# Swaps on a Helical Minibinder for Limonene-1,2-Epoxide Hydrolase

## The target and its site

Our target was limonene-1,2-epoxide hydrolase from *Mycolicibacterium vulneris*, an enzyme that uses water to open the epoxide ring of limonene epoxide. The sequence may be one domain of it.

Target sequence: MSVEQTVLAMWKAVSERDWDTAHTFYAEDCVFIDVPVGSANAARGPDDIVRKLRISLDPLAAYVNHPGLILTNGSVAIFEHSETWTWLPGQSTVMHFVSVHKVLDGKITFWKDYWDMGG

The site had three neighborhoods. One was helical and mixed: Pro36 and Val37, then Arg51, Lys52, Ile55 and Ser56, with the loop residues Asn41, Pro59 and Leu60 close by. The second was a strand surface rich in aromatics, with Trp85 and Trp87 beside Leu88, Gln91 and Met95. The third was the tail of the chain, Trp115 to Gly118.

Against this we placed a 93-residue helical minibinder.

Starting design: MFEEYAKRFIKALSSKDYKEAVKNLKKAIETAENAEEVIKMLSSLLEKNLDDALKKFLKYIIDYLKKSSSKLDTDELYAFFKHFVAIFKLLSQ

Modelled complex:
């Protein structure tokens, strides 16, 4: 799989909340940083990444990832996307993200999310 | 430190000042020393007239924190912080 195909497939698995499939995309040494939280609280490796994603997404009644622009250079992908978060029927908002990924041998080795805290 | 940021958070939310609410909530999370003080802060919010999405989410995280191990997990707090940001965006629309 290309760098682009790997990133899009991983985000599709997350959007479907298919955690077994999502887990397969993360390298053992993969680092995930949520920029507003900072690098001191980075997730490391597939088990830790999936655990953090589940804590964040399991409370939602619905979750949909909407792919946007993706640009690649070598092993690096910059992926613009948005997410519809739903707590109750008709009570949704759209969150906007830019994700930075590195991909080696079909595995994501780096993941950094940028999003607006509004504060 | 935690108590002051928690008071500022609650005041900001009551005034629908969501920028200030986010700022003080983040500082409260950064200074929290135990789950009990976080649960107390969130429980005091449930006594107010709240939008249904916020109320449902608060009940969720209070229950989640009560069922967690006795040790405070900052990963949980930051995951929940993201939800507050998203809900405040919903409430601002």
């Amino acid at each position: 799989m290309s760098v682009e195909q790997t990133v899009l497939a991983m985000w599709k698995a997350v959007s479907e909340r298919d955690w077994d499939t999502a887990h397969t995309f993360y390298a053992e040494d993969c680092v995930f940083i949520d920029v507003p939280v900072g690098s001191a609280n980075a997730a490391r490796g597939p088990d830790d990444i999936v655990r953090k994603l589940r804590i964040s997404l399991d409370p939602l009644a619905a979750y949909v990832n909407h792919p946007g622009l993706i640009l690649t250079n070598g092993s690096v992908a910059i992926f613009e996307h948005s997410e519809t978060w739903t707590w109750l029927p008709g009570q949704s908002t759209v969150m906007h993200f830019v994700s930075v990924h590195k991909v080696l041998d079909g595995k994501i080795t780096f993941w950094k999310d940028y999003w607006d805290m509004g504060g | 430190m935690f108590e002051e940021y928690a008071k500022r958070f609650i005041k900001a939310l009551s005034s629908k000042d969501y920028k200030e609410a986010v700022k003080n909530l983040k500082k409260a999370i950064e200074t929290a020393e135990n789950a009990e003080e976080v649960i107390k802060m969130l429980s005091s919010l449930l006594e107010k007239n709240l939008d249904d999405a916020l109320k449902k989410f608060l009940k969720y995280i209070i229950d989640y924190l009560k069922k967690s191990s006795s040790k405070l997990d900052t990963d949980e707090l930051y995951a929940f912080f993201k939800h507050f940001v998203a809900i405040f965006k919903l409430l601002s629309q």

Its helix 5 ran across all three neighborhoods, while helices 2 and 4 added contacts at the edges. Everything here, structures and outcomes alike, was computed by prediction and judged at the binding interface; nothing was measured. Each mutant carried one swap and was compared with the template, meaning the best design so far.

## Leu90→Met

The first mutant changed Leu90, near the end of binder helix 5, to methionine. Predicted binding was about the same, so the template stayed as it was. Leu90 had rested against the target's Trp87 and Gln91; Met90 kept both and reached Ser92 as well. Both side chains are nonpolar and flexible, which probably explains why one could stand in for the other.

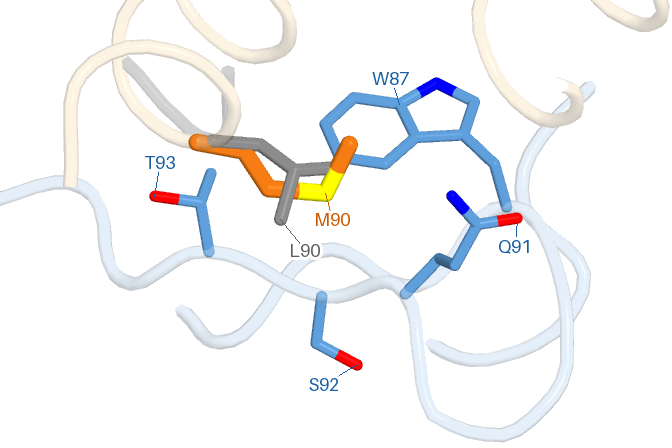
Leu90→Met in close-up, with the old side chain in gray, the new one in orange and target residues Trp87, Gln91, Ser92 and Thr93 in blue. Dashes in these pictures mark polar contacts in a single prediction; the text goes by what most predictions agree on, which may be fewer bonds.

## Leu90→Gln

The same position then received glutamine, and predicted binding was weaker. The template was kept. Gln90 still touched the target's Gln91 but lost Trp87. A polar amide is likely a poorer partner than leucine for that large aromatic face. Charge pairing shifted too: the target's Arg51 changed partners, from the binder's Asp75 to its Glu76.

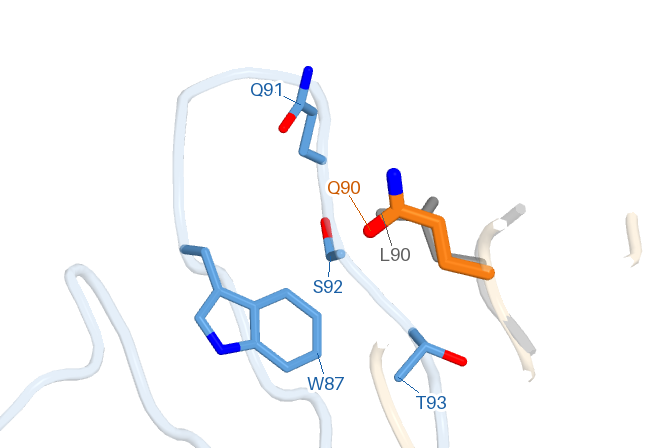
Leu90→Gln beside target residues Trp87, Gln91, Ser92 and Thr93.

## Asp75→Glu

Asp75 sits near the start of helix 5, facing the target's basic pair, Arg51 and Lys52. Swapping it for glutamate made the modelled interaction weaker, and the template did not change. Aspartate had formed salt bridges with both residues. Glutamate kept the one to Arg51, lost the one to Lys52, and remained uncomfortably near the target's Asp48, which is also negative. The charge was the same, so the extra length may be what suited this spot less well.

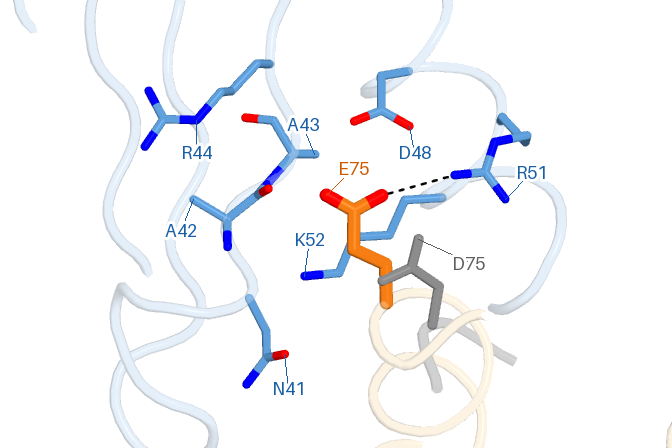
Asp75→Glu, drawn with target residues Asn41, Ala42, Ala43, Arg44, Asp48, Arg51 and Lys52.

## Asp51→Glu

Next came Asp51, in the loop leading into helix 4, also changed to glutamate. Predicted binding held level, and the template carried on unchanged. Asp51 had made only a marginal contact with the target's Gln91, and Glu51 made no lasting one. With so little at stake in the contact, a small effect is what we might expect.

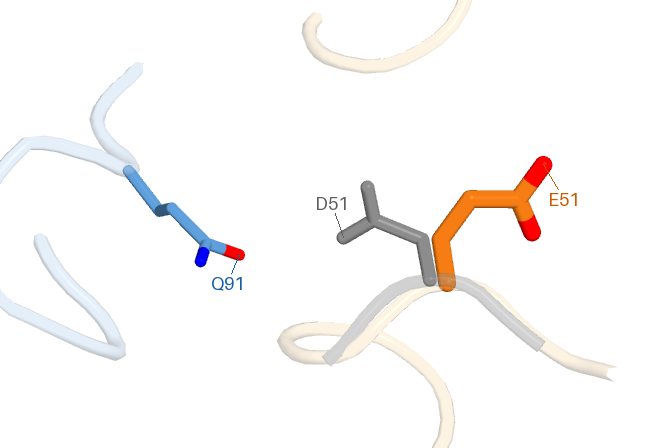
Asp51→Glu and its neighbor on the target, Gln91.

## Glu76→Ser

Glu76, in helix 5, leaned against the target's Ile55. With serine there, the prediction came out essentially even, and the swap was not carried forward. The shorter Ser76 only grazed Ile55, and elsewhere the binder's Asp73 lost its salt bridge with Arg51. Neither loss showed up in the outcome, so in this template the glutamate's contact with Ile55 probably counted for little.

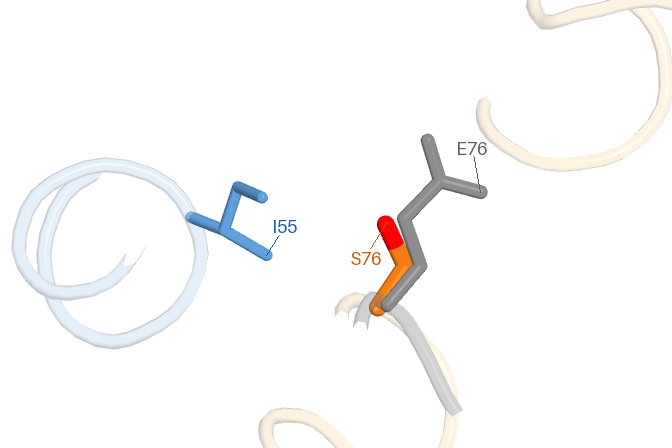
Glu76→Ser next to target residue Ile55.

## Tyr60→Leu

Tyr60 sits in helix 4, where its ring lay against the target's Pro59. The leucine mutant was predicted to bind more weakly, leaving the template in place. Leu60 turned up against Trp87 instead, while the binder's Tyr64 moved in on Asp58 and Pro59. Nearby, Ala53 lost its contacts with Gln91, and Lys56 lost its hydrogen bond to the backbone of Trp87. Leucine has no aromatic ring to set against the proline, which may be part of the cost.

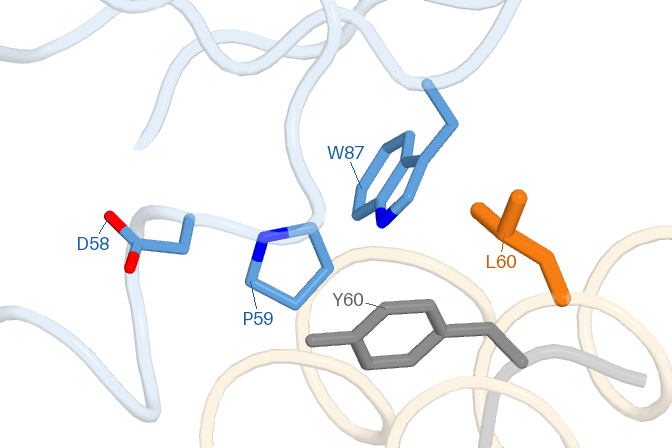
Tyr60→Leu with target residues Asp58, Pro59 and Trp87.

## Lys19→Gly

Lys19 lies on helix 2, at the rim near the target's tail. Replacing it with glycine left predicted binding about where it was, and the template stood. Both residues made only glancing contact with Gly118 and Gly119. The lysine side chain was apparently doing little here, since removing it cost nothing noticeable.

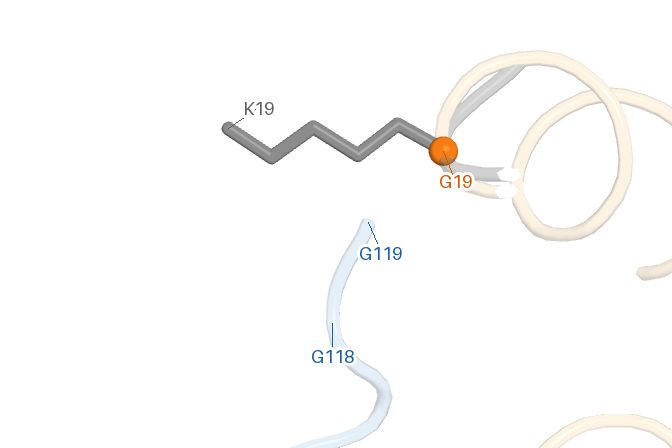
Lys19→Gly close to target residues Gly118 and Gly119.

## Tyr64→Pro

Tyr64 is in helix 4 and had only a slight contact with the target's Ile55. The proline swap made predicted binding far weaker, and the template remained. So small a contact cannot account for so large a drop. Proline disrupts helices, so the likelier cause is damage to helix 4 itself. In keeping with that, Ala53, on the same helix, lost its packing against Gln91, and the Asp73 salt bridge with Arg51 disappeared.

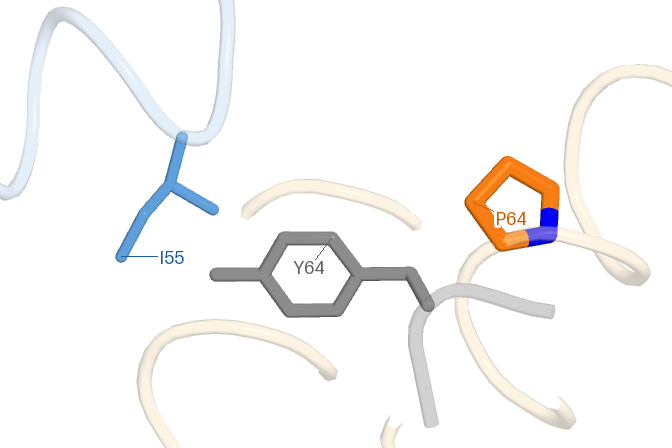
Tyr64→Pro and target residue Ile55.

## Leu90→Phe

Back at position 90, phenylalanine gave a weaker predicted interaction, so leucine stayed in the template. Phe90 kept Gln91 but lost Trp87, and the binder's Gln93 lost its hydrogen bond to Thr93. Being nonpolar was evidently not enough. The bulky, rigid ring probably fitted less well than the slimmer, flexible leucine or methionine.

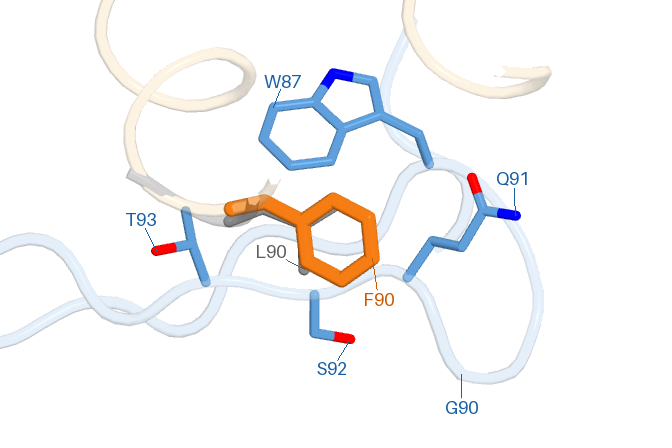
Leu90→Phe among target residues Trp87, Gly90, Gln91, Ser92 and Thr93.

## Tyr78→Phe

Tyr78, in helix 5, rested against the target's Val37 and Asn41. Its swap to phenylalanine made predicted binding stronger, and this mutant became the new template. Phe78 kept the same two neighbors. The only atom removed was the hydroxyl oxygen, so the gain may reflect a polar group that had been poorly placed there. Other contacts moved as well: Lys26 gained a hydrogen bond to the backbone of Pro36, and Arg51 now paired with Glu76 rather than Asp75.

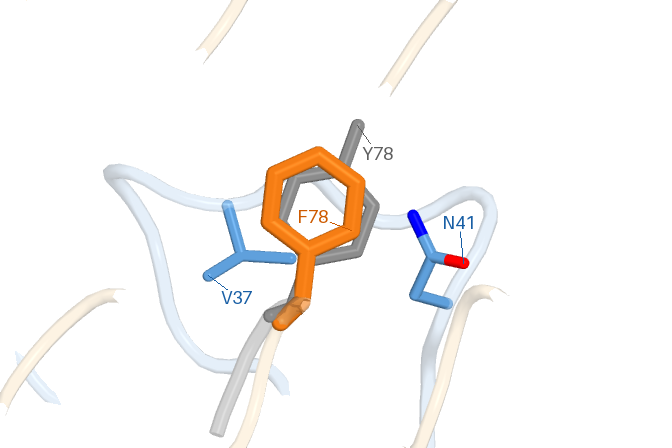
Tyr78→Phe against target residues Val37 and Asn41.

## Ala79→Ser

With Phe78 in place, the neighboring Ala79 was changed to serine. The modelled interaction became stronger again, and this swap joined the template too. Ser79 still touched Ile55, and its backbone now formed a hydrogen bond with Ser56. That bond did not come from the new hydroxyl, so serine's benefit may be indirect. Lys82 also changed partners, trading a salt bridge with the target's Asp34 for one with Glu83.

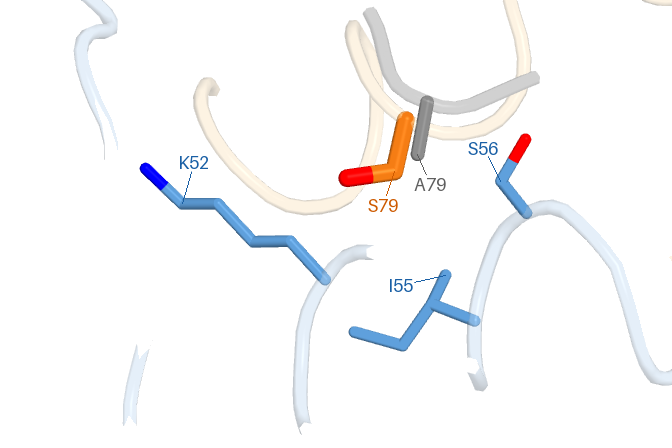
Ala79→Ser near target residues Lys52, Ile55 and Ser56.

## Glu76→Asp

Position 76 came up again, now in a template where Glu76 held a salt bridge with Arg51. Aspartate weakened the predicted binding, and glutamate was retained. Yet Asp76 kept both the salt bridge and the contact with Ile55. The contacts therefore do not explain this result.

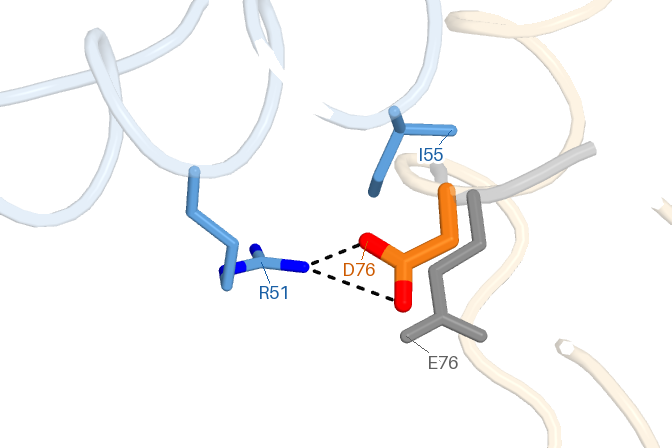
Glu76→Asp with target residues Arg51 and Ile55.

## Tyr60→Trp

Tyr60 was next swapped for tryptophan. This mutant, too, was predicted to bind less strongly than the template, which did not change. Trp60 kept Pro59 and added Asp58, while Lys82 returned from Glu83 to Asp34. More contact did not mean a better prediction. Leucine had lacked the ring and tryptophan was larger, so tyrosine may simply be the best size for this spot.

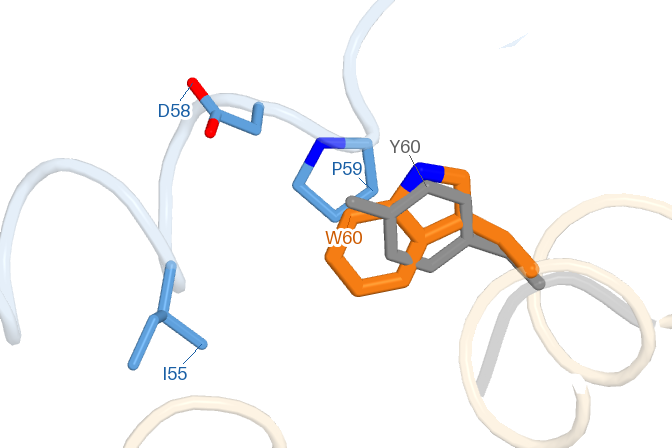
Tyr60→Trp facing target residues Ile55, Asp58 and Pro59.

## His83→Gly

His83 sits mid-helix 5, where its side chain hydrogen-bonded to Trp87 and to the backbone of Ser56 while resting against Pro59, Leu60 and Trp85. Glycine there weakened predicted binding, and the histidine was kept. Almost all of that was lost, leaving only faint contact with the two tryptophans. Glycine has no side chain to fill the space or form those bonds, which is probably the main reason.

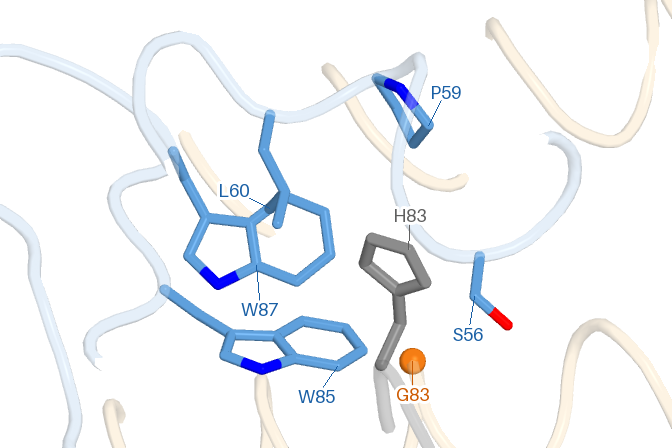
His83→Gly amid target residues Ser56, Pro59, Leu60, Trp85 and Trp87.

## Phe81→Tyr

Phe81, also in helix 5, lay against the target's Trp115 and Met117. Adding a hydroxyl by changing it to tyrosine gave weaker predicted binding, so the template held. Tyr81 kept Trp115 but lost Met117, as did Val22 on helix 2. The polar hydroxyl may be less at home beside that nonpolar side chain. Ala53 also lost its contacts with Gln91, so the damage was not purely local.

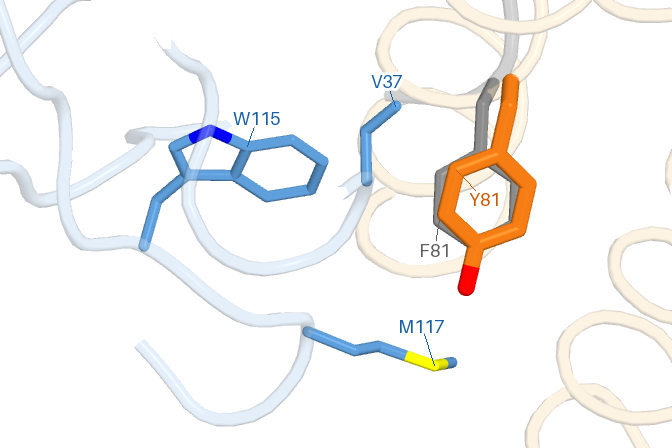
Phe81→Tyr by target residues Val37, Trp115 and Met117.

## Phe78→Gln

The last mutant put glutamine at position 78, in place of the phenylalanine gained earlier. Predicted binding became far weaker, and Phe78 stayed. Gln78 still touched Val37 and Asn41, so the loss was not one of reach. More likely, a polar amide was a poor replacement for a nonpolar ring. Lys26 also lost its hydrogen bond to the backbone of Pro36.

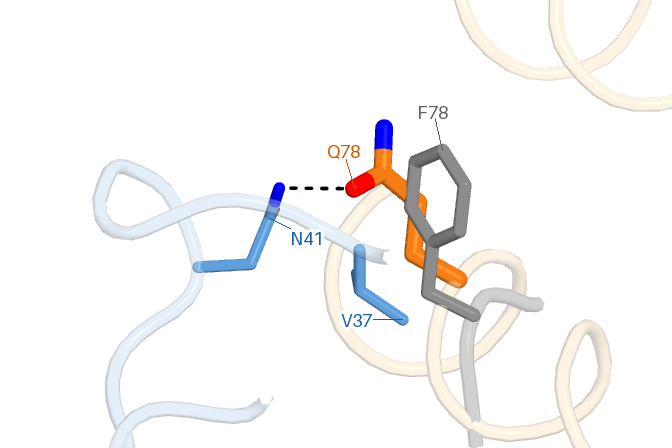
Phe78→Gln with target residues Val37 and Asn41.

## The design we ended with

The best design was the starting sequence with Tyr78→Phe and Ala79→Ser. Its predicted interface was confident, and its predicted binding was stronger than the start's. Whether it binds in reality is unknown.

Final design: MFEEYAKRFIKALSSKDYKEAVKNLKKAIETAENAEEVIKMLSSLLEKNLDDALKKFLKYIIDYLKKSSSKLDTDELFSFFKHFVAIFKLLSQ

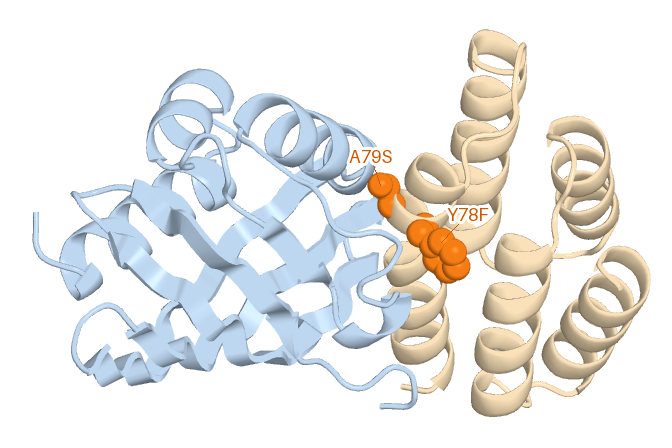
The whole final complex, with the target in pale blue, the binder in pale orange and the side chains that differ from the start as orange spheres.

## What this target wants from a binder

Helix 5 carried most of this interface, and the predictions favor matching each stretch of it to its neighborhood. Beside Val37 and Asn41, position 78 favored a nonpolar aromatic: phenylalanine did better than tyrosine, and glutamine did much worse. Position 81, against Trp115 and Met117, likewise favored phenylalanine over tyrosine.

At position 90, by Trp87 and Gln91, the preference was for a flexible nonpolar chain. Leucine and methionine were about equal, while polar glutamine and bulky phenylalanine were both weaker. Position 83 needed a side chain that could both fill space and hydrogen-bond; histidine did this and glycine could not. Small serine improved on alanine at position 79, though the reason is unclear.

Facing Arg51 and Lys52, acidic residues made sense, but length mattered. Aspartate was favored over glutamate at 75. At 76, glutamate was favored over aspartate in the later template, while serine had matched glutamate in the earlier one, so that preference may depend on its surroundings.

On helix 4, tyrosine at position 60 was favored over both leucine and tryptophan, and proline at position 64 is one to avoid, most likely for the helix's sake. Positions 19 and 51 tolerated the single swap tried at each, which makes them reasonable places for changes made for other reasons.